# Designing a nanobody against a DUF1108 family protein

An aspartate, offering a negative charge and several hydrogen-bonding atoms, sits on a strand of this bacterial DUF1108 family protein. Greasy side chains and a helix lie nearby, and the starting nanobody meets this surface with its three CDR loops and part of its framework. All structures and outcomes here are computed predictions, not measurements.

Target sequence: MYYKTDDVCQKIINVDGFDFRLRVKKRAYSVEIVVLDHEGNSIDGILVSDENDLYTALDILKQSIYEWIGY

Starting nanobody: QVQLQESGGGLVQAGGSLRLSCAASAALDSSWAVGWYRQAPGKERAAAAAASGNGLTIAADSVKGRFTISRDNAKNTVYLQMNSLKPEDTAVYYCAAVRRFSSGADYWGQGTQVTVSS

Co-folded model of the target and the binder:
Amino acid sequence: MYYKTDDVCQKIINVDGFDFRLRVKKRAYSVEIVVLDHEGNSIDGILVSDENDLYTALDILKQSIYEWIGY
Amino acid sequence: QVQLQESGGGLVQAGGSLRLSCAASAALDSSWAVGWYRQAPGKERAAAAAASGNGLTIAADSVKGRFTISRDNAKNTVYLQMNSLKPEDTAVYYCAAVRRFSSGADYWGQGTQVTVSS
């Protein structure tokens, strides 16, 4: 699931049975990728060059998700 | 508001090393993502390395294993350690910082030139 407001896209991702939100914001020279829990609390975020780096960024940010869950 | 100032650029021989510094005017806690971008003549600005708010890092494939981003929160400074430099690393290097969920601007330094001679 996702929607757009002011160059922002958001989708639901599932990690180990828990839903998280992935928010992608395009900026002039960067793309900001943020992971949130199901209540909207931010867990972590990172900058990349463009949307082609989204899956690489998510793979990295999953480490912060695992720490959030308690692994 | 945060101001970023890069330093440490210069001329270096291929195979050499440089460490770039980015001093921030305010503390960059875990709510801040930071990165080093570079722009070679005639090319678009692209990420070289980035660090997440929690300290996880990525590097572009072209510099992986050679460039390392780090943060020193006590000094409000972001570093880029550049090893095994190649002529194709020649570019202006920019420090960037974005606070999560800010509707406002991303913050950029003015850039520092790195020139790698063969």

Numbering is sequential along each chain, rather than by an antibody scheme. Mutations are always in the nanobody, and each mutant is built on, and compared with, the best design so far.

## 1. A51→W and V98→W

A51 in CDR2 grazes target I46, while V98 in CDR3 rests against target R27, E32 and L47. What happens when both become tryptophan?

The mutant is expected to be a much weaker binder, with no reliable docking. Either large ring could crowd the interface.

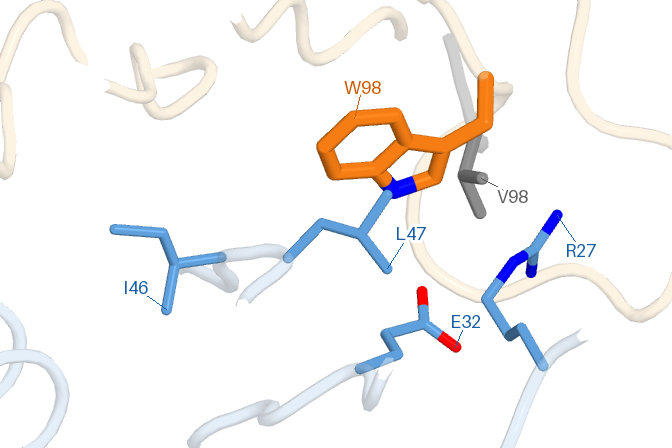
V98→W near target R27, E32 and L47, with the old side chain gray, the new one orange and target residues blue. These views use one predicted model apiece and draw its polar contacts as dashes; the discussion ignores those that don't recur across predictions.

## 2. G53→P, L56→F and V98→I

In CDR2, the G53 backbone hydrogen-bonds to target D44 and G45, and L56 leans on the target's helix at I60 and Q63. How do proline and phenylalanine fare here, alongside isoleucine at 98?

A much weaker binder is expected, and its placement is uncertain. Proline lacks a backbone NH and restricts loop shape, making it a plausible but unproven cause.

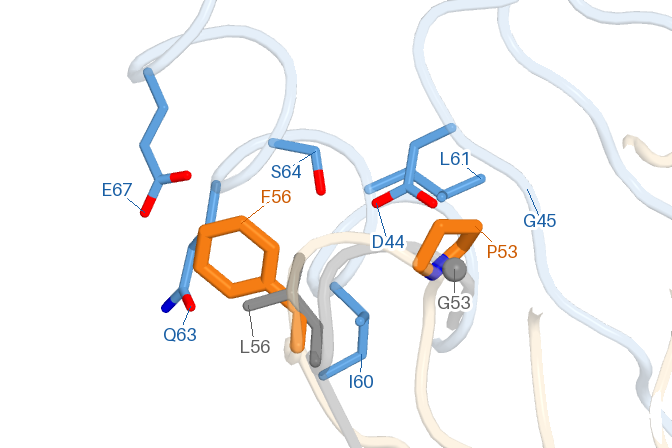
L56→F and G53→P near target D44, G45, I60 and Q63.

## 3. S52→Q

S52 in CDR2 hydrogen-bonds to target D44 and lies against I46. Can glutamine do the same job?

This mutant is expected to bind far more weakly. No dependable complex emerges, suggesting that the longer side chain cannot fit where serine's hydroxyl does.

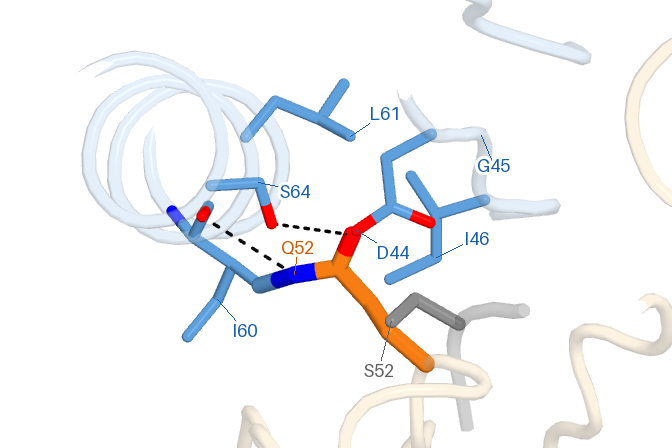
S52→Q near target D44, G45 and I46.

## 4. A33→T

A33 in CDR1 touches target I46. What does threonine change?

The mutant is expected to be a stronger binder, and A33→T is carried forward. T33 contacts target E32 and L47 and hydrogen-bonds to the backbone of G45 and L47. A small hydroxyl-bearing residue seems to suit this exposed strand, even though G53 loses its bond to target G45.

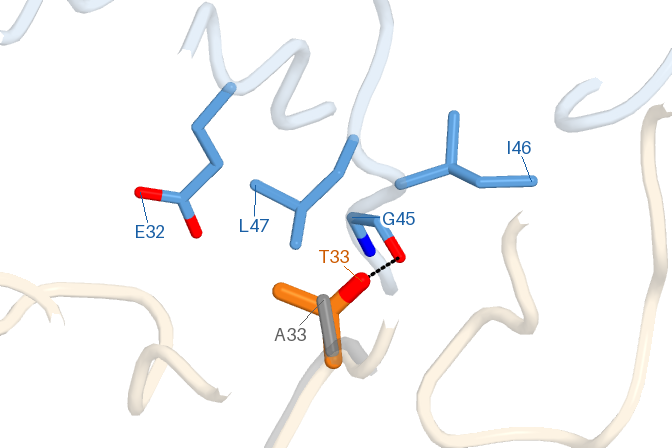
A33→T near target E32, G45, I46 and L47.

## 5. N54→D and V98→I

N54 in CDR2 hydrogen-bonds to target I43, D44 and S64, and V98 now touches target R27 and L47. What follows from two modest changes in shape?

The expectation is a much weaker binder, without a convincing pose. Aspartate beside target D44 may be repelled, though this pair cannot separate the two mutations.

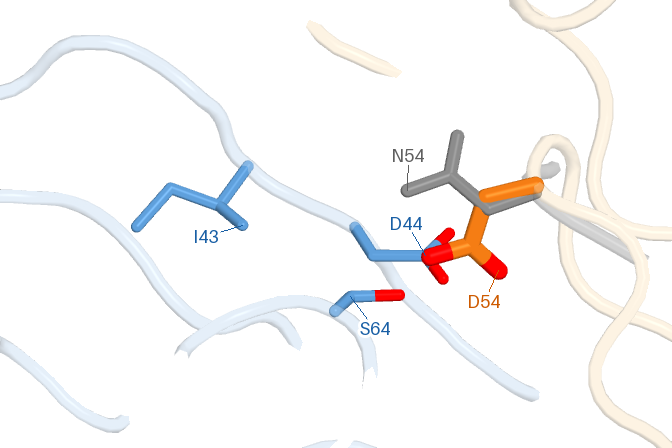
N54→D, laid onto the earlier pose, near target I43, D44 and S64.

## 6. N54→D

What if V98 stays, and only N54, with its bonds to target I43, D44 and S64, changes?

Again the mutant is expected to be a much weaker binder and docks unreliably, so N54→D suffices for the loss. The likely reason is that a hydrogen-bond donor gives way to a negative charge beside target D44.

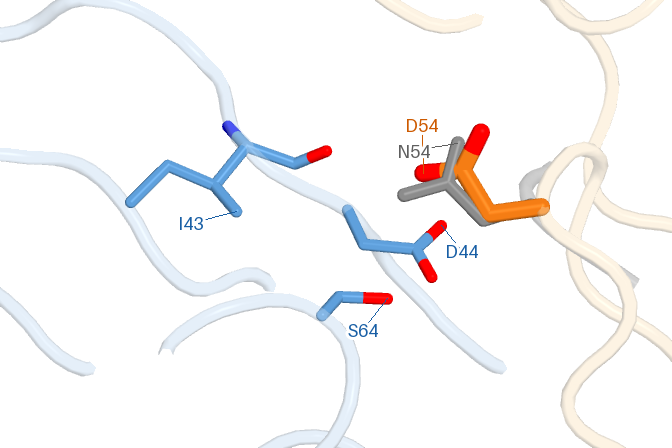
N54→D alone, laid onto the earlier pose, near target I43, D44 and S64.

## 7. L56→H, S102→Y and G104→H

L56 touches target I60 and Q63. In CDR3, the S102 backbone bonds to target K25 and R27, and the G104 backbone to R27. How do three rings fare?

They are expected to make a weaker binder. H56 adds hydrogen bonds to target Q63, S64 and E67, and H104 keeps its backbone bond, but Y102 has no lasting contact. Disturbing CDR3 may cost more than the helix bonds repay.

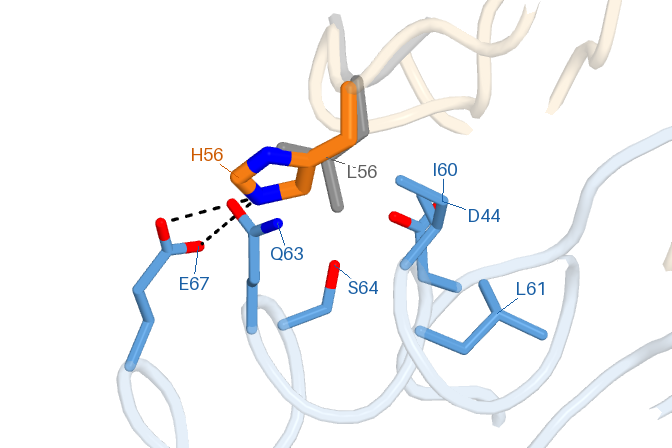
L56→H near target I60, Q63, S64 and E67.

## 8. T33→K and S52→N

T33 bonds to the backbone of target G45 and L47, and S52 to target D44. Can larger polar residues stand in?

Much weaker binding is expected, with no settled pose. Both positions may be short of room, as glutamine already suggested at 52.

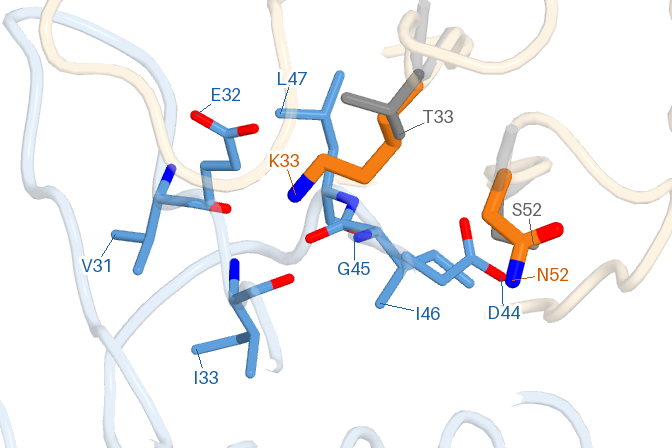
T33→K and S52→N, laid onto the earlier pose, near target E32, D44, G45 and L47.

## 9. L56→I, S102→T and G104→N

L56 meets the target's helix, while S102 and G104 hold target R27 through their backbones. What do these fairly conservative mutations do?

The mutant is expected to be a far weaker binder. It has no trustworthy pose, so contacts cannot explain the loss.

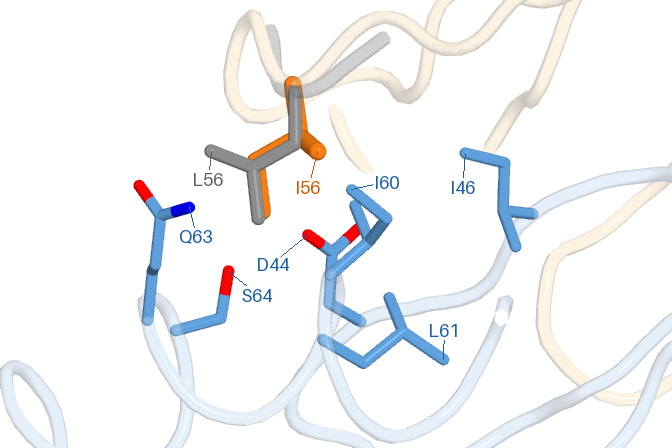
L56→I, laid onto the earlier pose, near target I60, Q63 and S64.

## 10. A50→I and R100→E

A50 in CDR2 touches target L47. R100 in CDR3 forms a salt bridge with target D44 and bonds to S42 and I43. What comes of added bulk and a reversed charge?

The result is expected to be a much weaker binder that docks uncertainly. Glutamate could be repelled by target D44, and isoleucine may also crowd the strand.

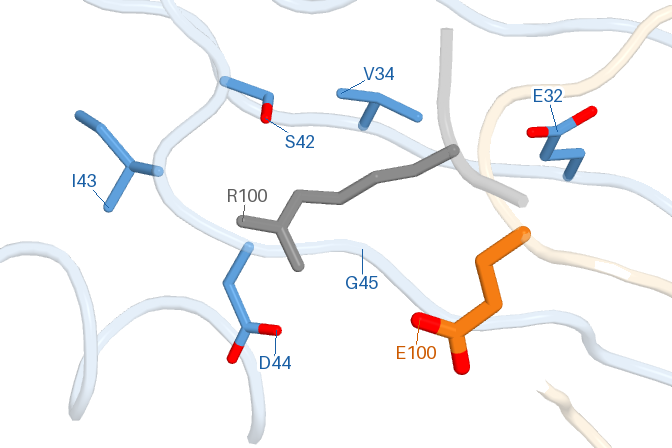
R100→E near target S42, I43 and D44.

## 11. N54→R, T57→R and V98→G

N54 bonds to target D44, T57 in CDR2 brushes target I46 and I60, and V98 covers target L47. How do two arginines and a glycine compare?

A far weaker binder is expected, with no credible complex. Lost hydrogen bonds at 54 and lost packing at 98 could both contribute.

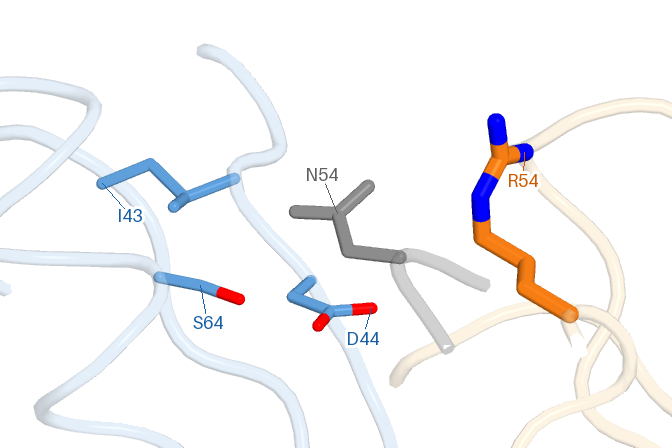
N54→R, laid onto the earlier pose, near target I43, D44 and S64.

## 12. N54→K

N54 bonds to the target's acidic D44, as well as I43 and S64. What does a positive charge do here by itself?

This mutant is expected to be a much weaker binder. K54 touches target I43 and D44 but keeps only its backbone bond to D44 and forms no salt bridge. Since either charge fares badly, asparagine's compact, neutral amide is probably what fits.

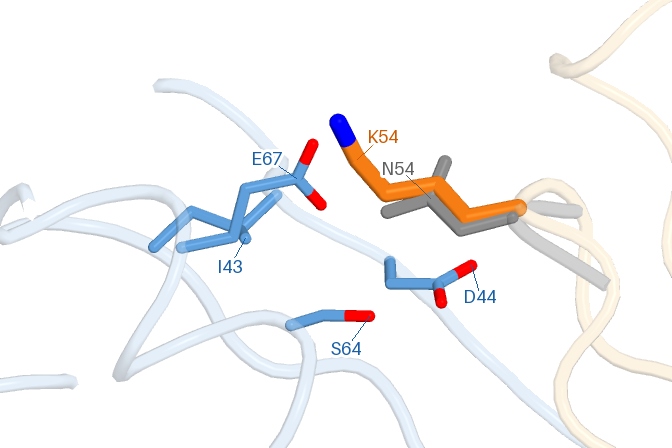
N54→K near target I43, D44 and S64.

## 13. G53→N and L56→G

The G53 backbone bonds to target D44, and L56 covers target I60 and Q63. What if one gains a side chain and the other loses one?

Binding is expected to be much weaker. N53 adds bonds to target G45, but G56 hardly reaches the helix and R100 loses its salt bridge to target D44. The new bonds apparently cannot offset those losses.

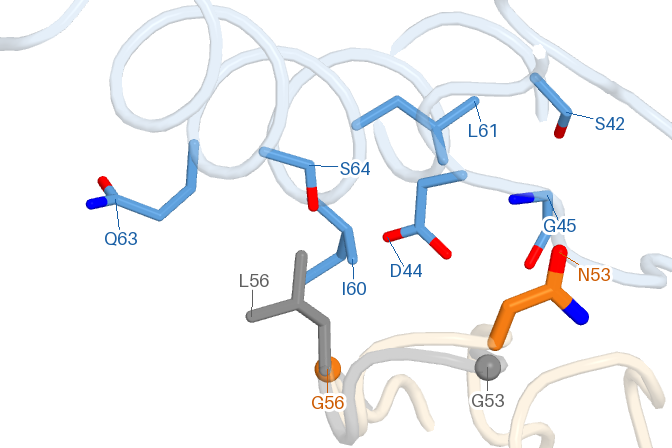
L56→G and G53→N near target D44, G45, I60 and Q63.

## 14. R99→Y and F101→L

In CDR3, R99 skims target E32, while F101 lies against target R23, L36 and S42. How do tyrosine and leucine serve?

The mutant is expected to be a weaker binder. Y99 stays peripheral, L101 only brushes target R23 and S42, and S102 loses its bond to target K25. Leucine probably covers this patch less well than a flat ring.

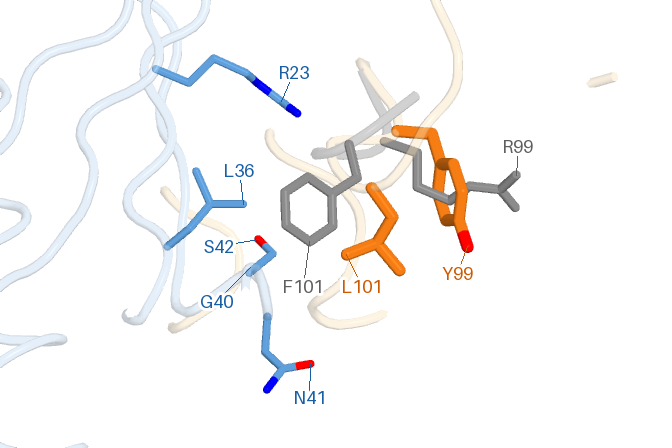
F101→L and R99→Y, with target R23, L36 and S42.

## 15. S52→I, L56→R and F101→W

S52 bonds to target D44, L56 touches the target's helix, and F101 covers target L36. What happens when all three grow?

They are expected to give a much weaker binder, with no reliable pose. Losing the small hydroxyl at 52 fits earlier results, but no mutation is isolated.

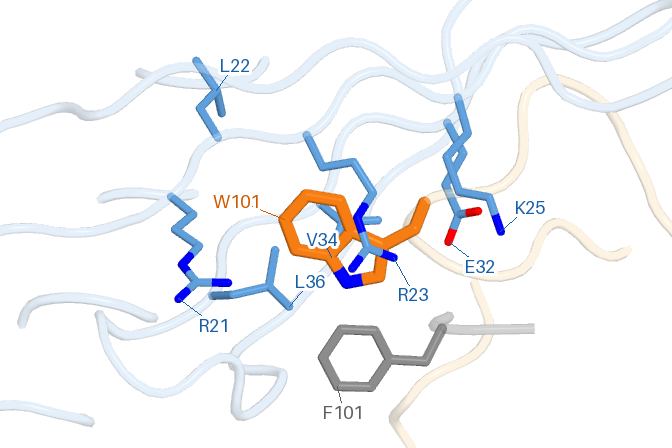
F101→W, laid onto the earlier pose, near target R23, V34 and L36.

## 16. A50→T, L56→R and T57→S

A50 touches target L47, L56 meets target I60 and Q63, and T57 lies at the margin. What does this more polar set do?

A stronger binder is expected, and all three mutations are kept. T50 hydrogen-bonds to the backbone of target L47, R56 retains the helix contacts and adds a salt bridge to target E67, and S57 remains marginal. Either new interaction could explain the gain.

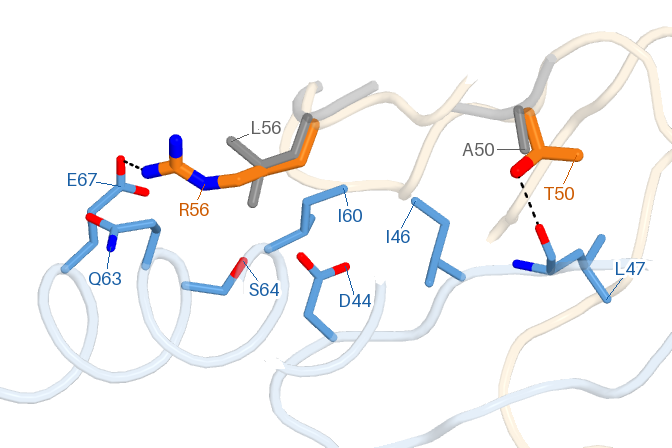
L56→R and A50→T near target L47, I60, Q63 and E67.

## 17. I58→Y and R100→Y

I58 in CDR2 sits among target I46, V48, T56, A57 and I60. R100 now bonds to target S42 and lies over V34, D44 and G45. How do two tyrosines fare?

The mutant is expected to be a stronger binder and becomes the best design so far. Y58 keeps most of the packing and adds hydrogen bonds to target S49 and D53. Y100 covers the same residues as arginine and bonds to target D44 and the G45 backbone. Pairing a ring with a hydroxyl seems useful, though the credit cannot be divided.

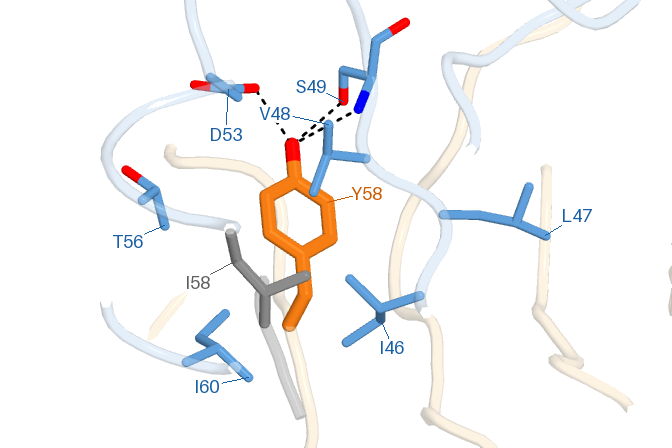
I58→Y near target I46, V48, S49, D53 and I60.

## 18. R56→L

R56 touches target I60 and Q63, bonds to S64 and pairs with E67. What does restoring leucine do?

The mutant is expected to be about as strong a binder, so R56 stays. L56 keeps the packing, and N54 picks up a bond to target S64. The salt bridge appears dispensable, hinting that the gain in mutant 16 came from A50→T or T57→S.

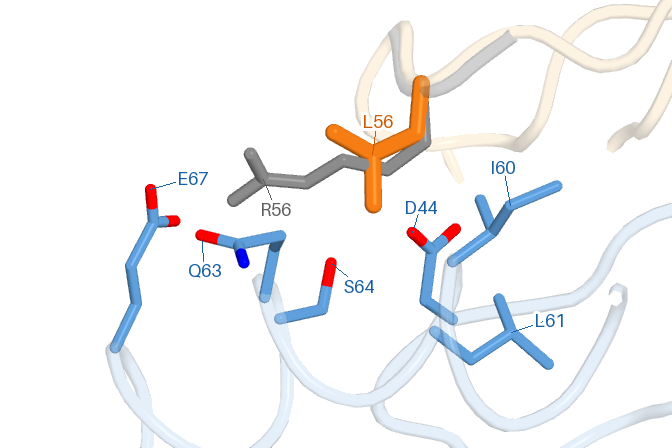
R56→L near target I60, Q63, S64 and E67.

## 19. S52→Q, N54→K and R56→H

S52 and N54 bond to target D44, and R56 pairs with target E67. How do these three mutations behave together?

The mutant is expected to be a much weaker binder. Q52, K54 and the neighboring G53 all lose their bonds to target D44, while H56 only packs against the helix. Breaking the D44 network is the likely cause, as S52→Q and N54→K were each harmful alone.

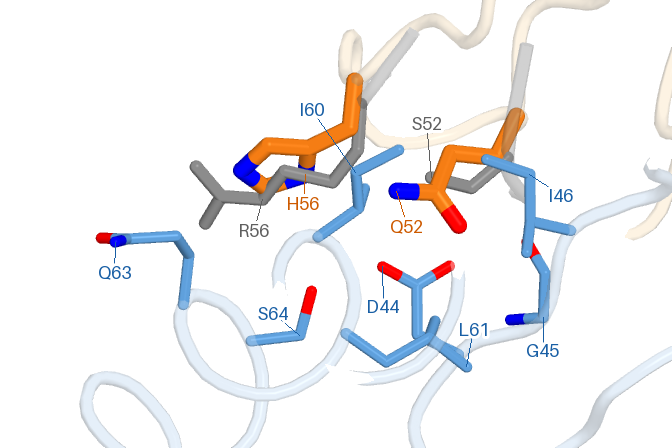
R56→H and S52→Q near target D44, I46, I60 and Q63.

## What this target wants

The best design is mutant 17, carrying A33→T, A50→T, L56→R, T57→S, I58→Y and R100→Y. It has a confidently modelled interface and is expected to be a much stronger binder than the start.

Final nanobody: QVQLQESGGGLVQAGGSLRLSCAASAALDSSWTVGWYRQAPGKERAAAATASGNGRSYAADSVKGRFTISRDNAKNTVYLQMNSLKPEDTAVYYCAAVRYFSSGADYWGQGTQVTVSS

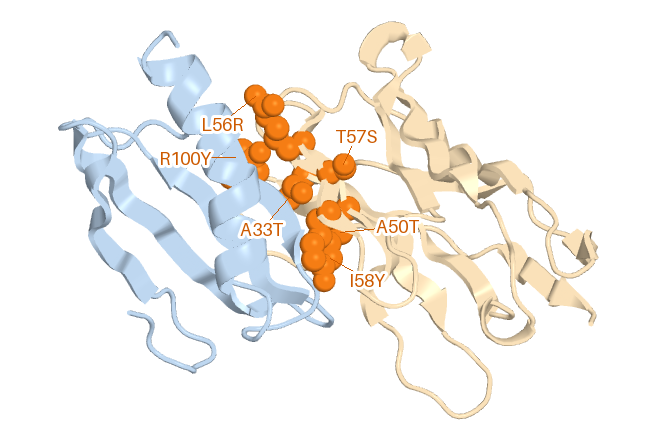
The final complex, with the target pale blue, the nanobody pale orange and side chains that differ from the start as orange spheres.

The predictions favor a nanobody that grips the target strand from D44 to L47 with small, neutral residues. S52, G53 and N54 surround target D44, while threonine at 33, and probably at 50, supplies a useful bond to the target backbone.

Around this core, they favor side chains that cover surface: tyrosines at 58 and 100, tested only as a pair, phenylalanine at 101 over target R23 and L36, and leucine or arginine at 56 against the helix. V98 and the backbone bonds of S102 are worth preserving, although neither position was varied alone.

The predictions argue against enlarging 52 or placing either charge at 54, and less directly against acid at 100 or glycine at 56. Extra hydrogen bonds and salt bridges do not by themselves ensure stronger predicted binding.